Mutating an antibody Fv against a Cro/Cl family transcriptional regulator

The target was a bacterial Cro/Cl family transcriptional regulator: MRNFIPAKKRVDVSPGESVRIIRELQGLTQTQLSELCGIPQTTISGIETGRINLGVERAKALAIALRCHPAVLVFPGWEVPNAA

The starting Fv, with VH and VL each numbered sequentially, was: VH: EVQLLESGGGLVQPGGSLRLSCAASGFTFSDYAFSWVRQAPGKGLEWVSSILGGTSPTYYADSVKGRFTISRDNSKNTLYLQMNSLRAEDTAVYYCARGQNGKGLINGPLGVWGQGTTVTVSS VL: QAVLTQPASLSASPGASASLTCTLRSGISVAFYNIYWYQQKPGSPPQYLLRYFSDSAKQQGSGVPSRFSGSKDASANAGILLISGLQSEDEADYYCMIPEFGEAVFGGGTKLTVL

This is the structural model for those sequences.
Amino acid sequence: MRNFIPAKKRVDVSPGESVRIIRELQGLTQTQLSELCGIPQTTISGIETGRINLGVERAKALAIALRCHPAVLVFPGWEVPNAA
Amino acid sequence: EVQLLESGGGLVQPGGSLRLSCAASGFTFSDYAFSWVRQAPGKGLEWVSSILGGTSPTYYADSVKGRFTISRDNSKNTLYLQMNSLRAEDTAVYYCARGQNGKGLINGPLGVWGQGTTVTVSS
Amino acid sequence: QAVLTQPASLSASPGASASLTCTLRSGISVAFYNIYWYQQKPGSPPQYLLRYFSDSAKQQGSGVPSRFSGSKDASANAGILLISGLQSEDEADYYCMIPEFGEAVFGGGTKLTVL
Repeated sequence: MRNFIPAKKRVDVSPGESVRIIRELQGLTQTQLSELCGIPQTTISGIETGRINLGVERAKALAIALRCHPAVLVFPGWEVPNAA
Repeated sequence: EVQLLESGGGLVQPGGSLRLSCAASGFTFSDYAFSWVRQAPGKGLEWVSSILGGTSPTYYADSVKGRFTISRDNSKNTLYLQMNSLRAEDTAVYYCARGQNGKGLINGPLGVWGQGTTVTVSS
Repeated sequence: QAVLTQPASLSASPGASASLTCTLRSGISVAFYNIYWYQQKPGSPPQYLLRYFSDSAKQQGSGVPSRFSGSKDASANAGILLISGLQSEDEADYYCMIPEFGEAVFGGGTKLTVL
């Protein structure tokens, strides 16, 4: 749902797509991300494509390496509803 | 041969508009992300904006948000920068640069650069 | 408060080595970044030299001589561009860059003079 961004619409993304997008925004390859977080490159690839579910512990490790909050990865596009 | 060629620079008054073009050849244009990077006279490099491949998400430096719009036309192999509400501090040489190959969004290495086009904002 | 800090100038003799630093501000660690390096000669666009993340994850730009290399100094929170065997053609401005959430953040550049 697009709220409070009238000039630009949000794209619905999966947790795996969120990992890929943020990794690429940070300019990191899957191998470099693997080096930072200790998750095997093949597991990162599986997470990004949706073949492997992103669990809580892996989300924390990825979030540290990507320098973002883990909620951005597991709940992509979620925002706290505005208090009117 | 991989080439990027900027055009559309010129002299413009404050508050005016210009549209820069970057014509690309020698590679599959739609596969790449692109950036505009500018350099004021005697100054360093300043990133302005990027556009990705695929769904073409866009990103802007705070100094140009709301005034500049990056776009691409994959059928013409051309990158654009629409510059509105121009200010004296926008005076610079503007380079287009090709980012990483792939559908992903990577701002480095910016491996191929055009020759630049000069924008002068002066009364 | 600048994200990347480079010394404004550096001089070195032909045949010697130059070590160009790119220091990240406090609050971010060089360990998390690919550090990209560019050379710019007067009147010309920048040219990509190399990137360095780690010894196992680095890339030389096309046609860039092996005497250009990258490294990191973790204690200084800095990326390093080493130019060995300096030649007069290496006289140029050198920029570092890091990607950060879709932005390409450049340092202020170092003017290298070969005397």

All structures and binding effects described here were predicted by computer, and none was measured.

Round 1 put glutamate in place of VL Ile28, which lay against target Arg67, and histidine in place of VL Phe53, which covered target Leu28, Gln32, Glu35 and Leu36. The variant was predicted to bind far more weakly, so the starting design remained the reference. No reliable bound structure emerged. Both mutations made a hydrophobic contact more polar, and either could have been costly.

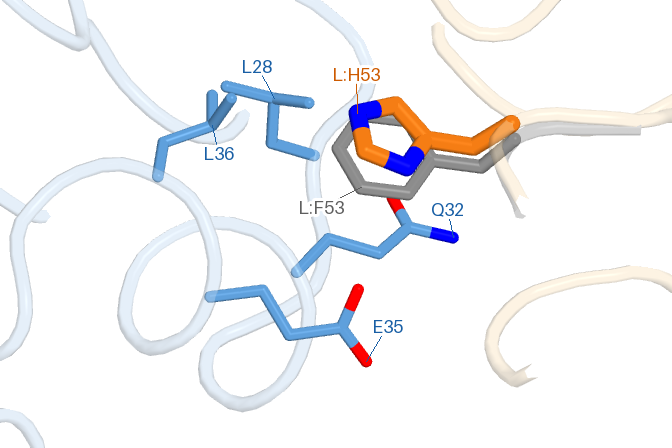
Histidine (orange) in place of VL Phe53 (gray), overlaid on the reference pose beside target Leu28, Gln32, Glu35 and Leu36 (blue). In every panel, a dashed line is a polar contact in that particular model; a bond that most other predictions lack is treated as absent in the text.

Round 2 tried tyrosine in place of VH Gly104 and tryptophan in place of VL Gly27. These glycines had grazed target Glu24 and Arg67, respectively. The calculation strongly disfavored the pair and could not place the Fv with confidence. Large rings may have crowded the interface, or the loops may have needed glycine's flexibility.

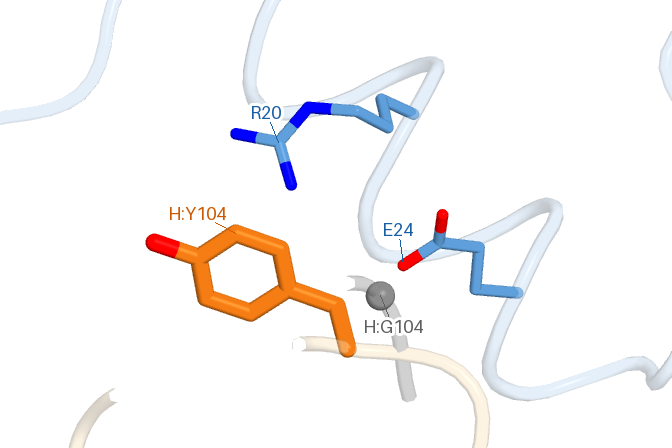
Tyrosine in place of VH Gly104, with target Arg20 and Glu24.

In round 3, histidine in place of VL Phe53, over the target patch around Leu28 and Leu36, came with threonine in place of VL Pro99, which rested on target Gly27. This was a much poorer predicted binder, with no dependable structure to inspect. Histidine had now appeared in both this loss and round 1, casting suspicion on it, though it was never tested alone.

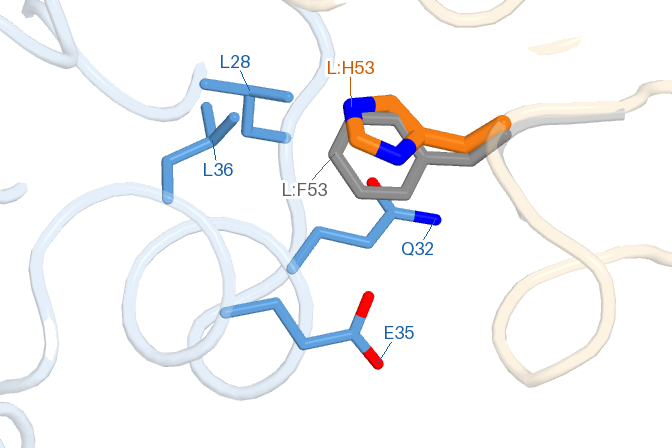
Histidine in place of VL Phe53, superimposed on the reference pose with target Leu28, Gln32, Glu35 and Leu36.

Round 4 introduced tryptophan in place of VH Thr58, which had no lasting target contact, and methionine in place of VL Phe32, which sat against target Leu36, Ala65 and Arg67. Predicted binding was about the same, and neither mutation was kept. The tryptophan found no steady partner. Methionine still reached Leu36 and Arg67 but not Ala65, while target Glu35 lost its packing with VL Phe53 and its hydrogen bond with VL Ser54. A long, flexible hydrophobic side chain could apparently do much of the ring's job.

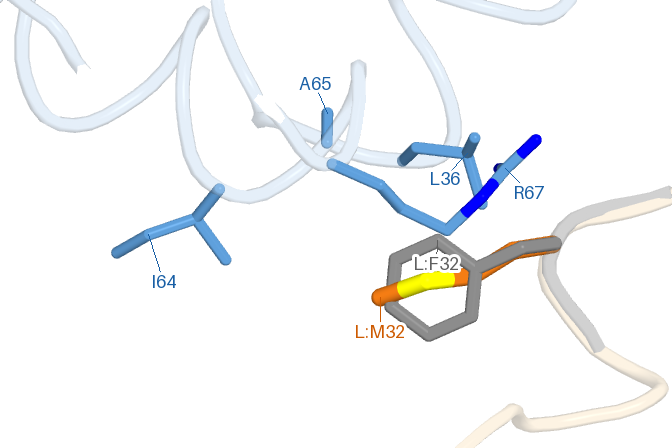
Methionine in place of VL Phe32, with target Leu36, Ile64, Ala65 and Arg67.

Round 5 put aspartate in place of both VL Phe32 and VL Phe53, whose rings shared target Leu36 and touched the residues around it. Binding was predicted to be far weaker, and the complex could not be modelled reliably. Burying short, charged side chains against leucines would cost them their hydration, and target Glu35 may also have repelled VL Asp53.

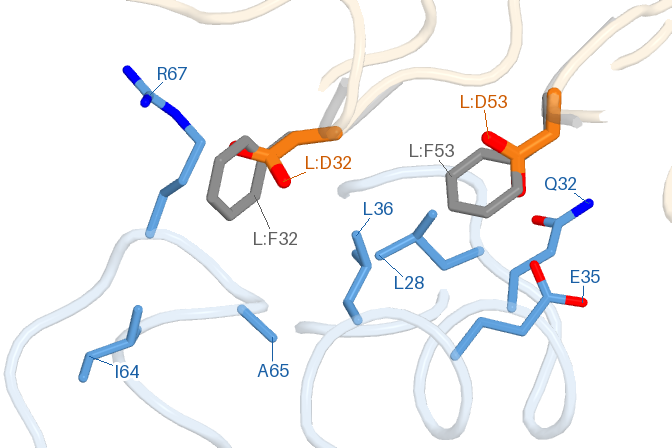
Aspartate in place of VL Phe32 and VL Phe53, overlaid on the reference pose near target Leu28, Glu35, Leu36 and Arg67.

Round 6 combined leucine in place of VH Ile106, which brushed target Glu24, with isoleucine in place of VL Phe101. That phenylalanine leaned on target Gln26, and its backbone hydrogen-bonded to Gln26 and the target's Leu25 backbone. The combination was heavily disfavored by the calculation. Its binding geometry was uncertain, but isoleucine, branched close to the backbone, may have fitted badly where a flat ring had been.

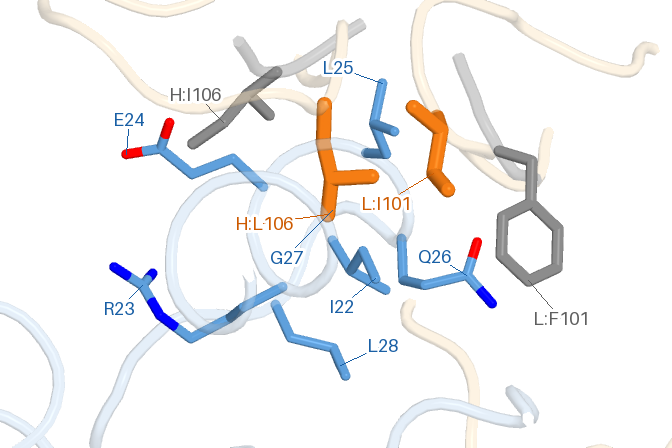
Isoleucine in place of VL Phe101 and leucine in place of VH Ile106, overlaid on the reference pose along target Ile22 to Leu28.

Round 7 brought arginine in place of VH Tyr59, which lay on target Leu25, and isoleucine in place of VL Arg51, a framework residue that just reached target Gln32. This design was predicted to bind more tightly and became the reference. The new arginine only skimmed Leu25, and the isoleucine had no persistent target contact. The contacts did not explain the gain, and neither mutation could be credited alone.

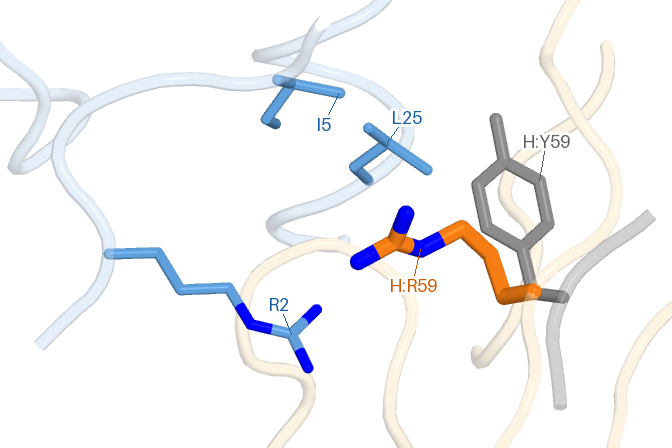
Arginine in place of VH Tyr59, with target Arg2, Ile5 and Leu25.

Round 8 tested tyrosine in place of VL Asn34, which hydrogen-bonded to target Gln32 and the target's Gly27 backbone, and aspartate in place of VL Phe53, then touching target Leu28, Gln32 and Leu36. The result was a far poorer predicted binder without a convincing bound arrangement. Tyrosine was probably too long to reproduce asparagine's bonds, and aspartate again brought charge to a largely hydrophobic patch.

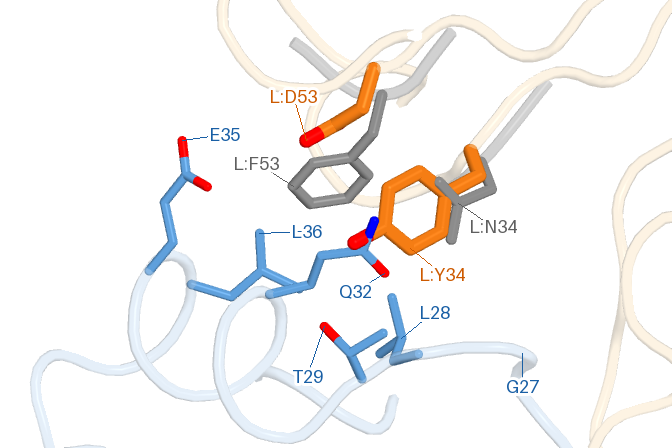
Tyrosine in place of VL Asn34 and aspartate in place of VL Phe53, overlaid on the reference pose near target Gly27, Leu28, Gln32 and Leu36.

Round 9 used aspartate in place of VL Asn34, the partner of target Gly27 and Gln32, and lysine in place of VL Glu103, which had no regular target contact. The calculation strongly disfavored this variant and gave no trustworthy complex. Aspartate matches asparagine's shape but lacks its hydrogen-bond donor, which a backbone carbonyl would need. The charge reversal at VL position 103 could also have contributed.

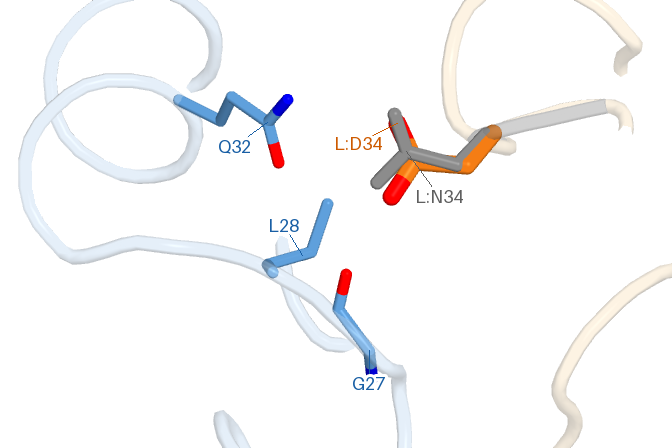
Aspartate in place of VL Asn34, superimposed on the reference pose with target Gly27, Leu28 and Gln32.

Round 10 shortened two side chains, with valine in place of VH Ile106, lightly touching target Glu24, and aspartate in place of VL Glu100, salt-bridged to target Arg67. Predicted binding hardly moved, and the reference stood. Aspartate preserved the bridge, valine settled against target Glu24 and Gly27, and VL Phe101 regained a backbone hydrogen bond with target Leu25. Charge seemed to matter more than length for pairing with Arg67.

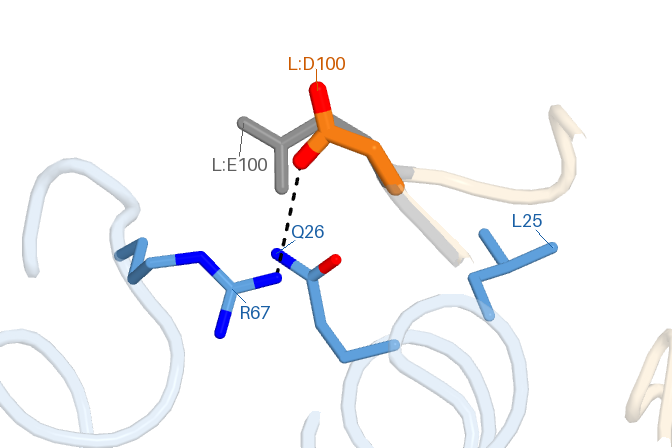
Aspartate in place of VL Glu100, with target Leu25, Gln26 and Arg67.

Round 11 put asparagine in place of VL Tyr33, which both lay against and hydrogen-bonded to target Arg67, and arginine in place of VL Gly102, whose backbone bonded to that of target Leu25. The variant was predicted to bind much more weakly, and its position on the target was unresolved. Asparagine may have fallen short of Arg67, while arginine may have obstructed the close approach of the backbones.

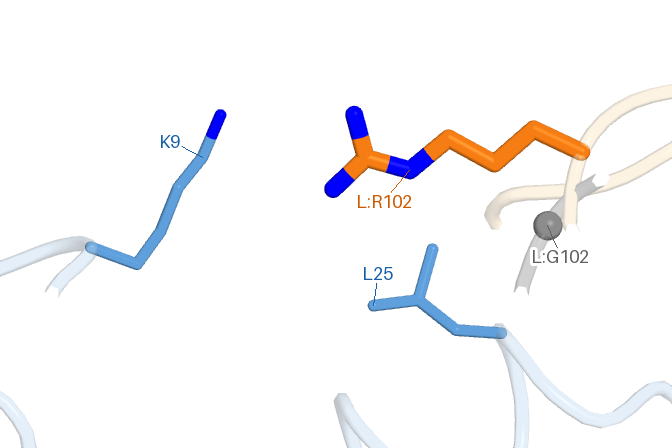
Arginine in place of VL Gly102, with target Lys9 and Leu25.

Round 12 paired histidine in place of VH Thr55, which lacked a steady target contact, with isoleucine in place of VL Pro99, then resting on target Gln26 and Gly27. The calculation favored the pair, and both entered the reference. Histidine now packed against target Ile21, whereas isoleucine made only glancing contact with target Leu25, Gln26 and Gly27. The added packing or a change in the loop without proline might have helped, but the effects were not separated.

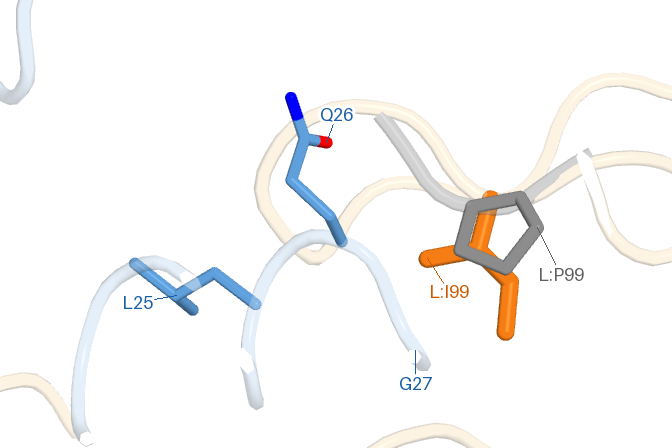
Isoleucine in place of VL Pro99, with target Leu25, Gln26 and Gly27.

Round 13 tried valine in place of VL Phe32, against target Leu36, Ala65 and Arg67, and glutamine in place of VL Ile99, loosely touching target Leu25 to Gly27. Predicted binding was far weaker. Valine lost Ala65, but so had the tolerated methionine. Glutamine hydrogen-bonded to the target backbone at Glu24 and Leu25, VH Leu105 gained contacts with target Ile21 and Glu24, and VL Phe101 gained a backbone bond to target Leu25. These contacts did not account for the loss, though valine's short reach or the cost of burying an amide might have.

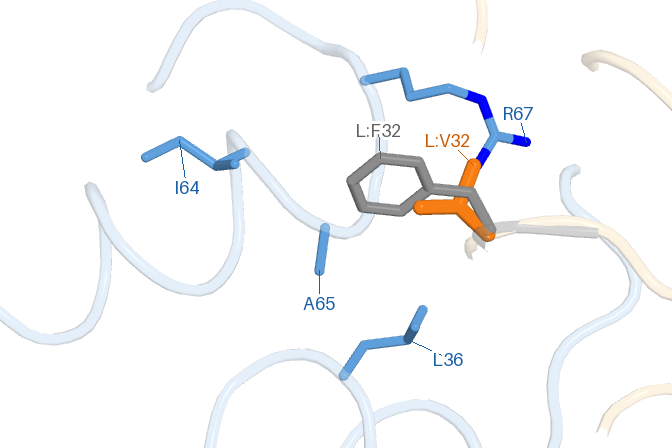
Valine in place of VL Phe32, with target Leu36, Ile64, Ala65 and Arg67.

Round 14 put leucine in place of both VH Ile106, now packed against target Glu24, and VL Ile28, by then without a stable target contact. The calculation showed essentially no preference, so the reference stayed. VH Leu106 kept the Glu24 contact, and VL Leu28 remained unengaged. This tolerance pointed to the VL Phe101 mutation as the likelier problem in round 6, although the surrounding design had since changed.

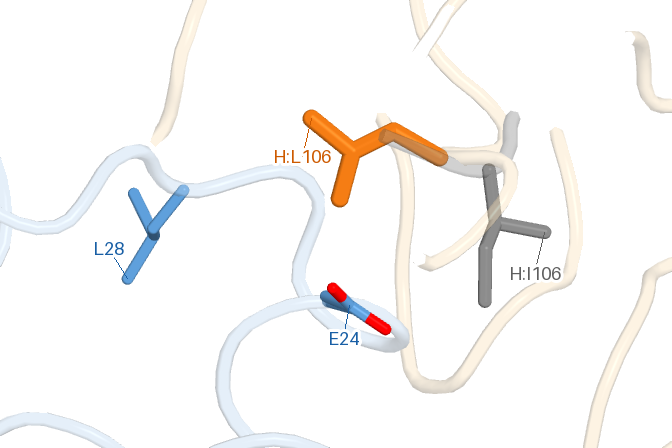
Leucine in place of VH Ile106, with target Glu24 and Leu28.

Round 15 introduced histidine in place of VH Gly104, at the edge of target Glu24, and serine in place of VL Phe101, which held target Gln26 through packing and a backbone hydrogen bond. This was a poorer predicted binder. Histidine hydrogen-bonded to target Arg20 and lay against it and Glu24, while serine kept the backbone bond but lost the packing. Removing the ring may have outweighed the new contacts, consistent with round 6.

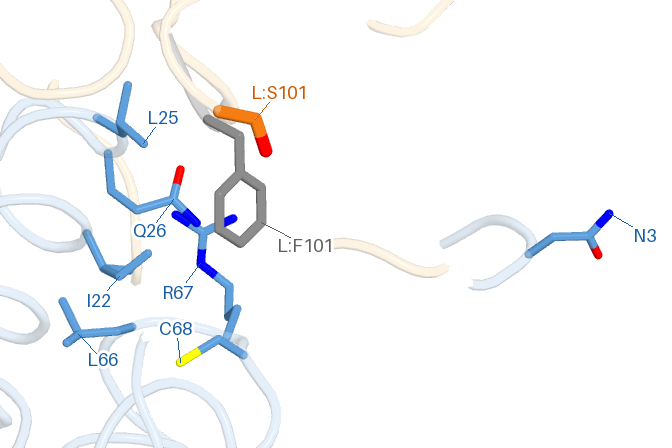
Serine in place of VL Phe101, with target residues including Ile22, Leu25, Gln26 and Leu66.

The best design was the reference from round 12, predicted to bind far more tightly than the start. It carried VH His55, VH Arg59, VL Ile51 and VL Ile99: VH: EVQLLESGGGLVQPGGSLRLSCAASGFTFSDYAFSWVRQAPGKGLEWVSSILGGHSPTRYADSVKGRFTISRDNSKNTLYLQMNSLRAEDTAVYYCARGQNGKGLINGPLGVWGQGTTVTVSS VL: QAVLTQPASLSASPGASASLTCTLRSGISVAFYNIYWYQQKPGSPPQYLLIYFSDSAKQQGSGVPSRFSGSKDASANAGILLISGLQSEDEADYYCMIIEFGEAVFGGGTKLTVL

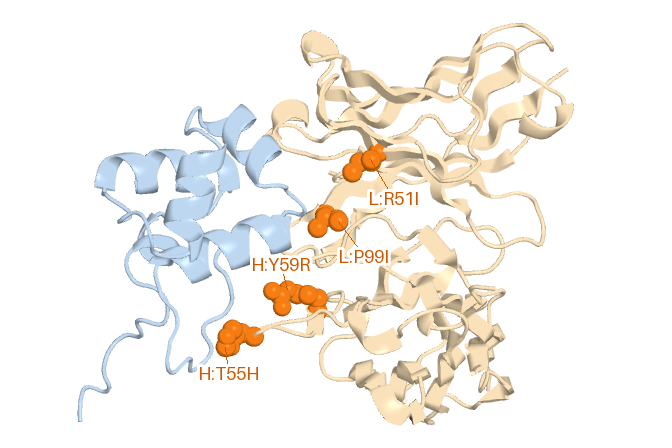
The whole final complex, with the target pale blue, the Fv pale orange and side chains that differ from the start as orange spheres.

The predictions favored an interface carried mainly by VL. Large hydrophobic side chains covered the target surface around Leu36, with phenylalanine at VL position 53 and phenylalanine or methionine at VL position 32. VL Tyr33 and an acid at VL position 100 engaged target Arg67, the amide of VL Asn34 bonded to target Gly27 and Gln32, and VL Ser54 and Ser56 offered hydroxyls to target Glu35. Aromatic VL Phe101 and tiny VL Gly102 met target Gln26 and Leu25.

On VH, position 106 accepted isoleucine, leucine or valine against target Glu24, and His55 reached target Ile21. The predicted gains came in pairs, VH Arg59 with VL Ile51 and VH His55 with VL Ile99, and left the main VL contact residues in place. Designs were disfavored when they put polar or short side chains in place of the VL aromatics, replaced VL Asn34, or added bulk at interface glycines, even when new hydrogen bonds appeared.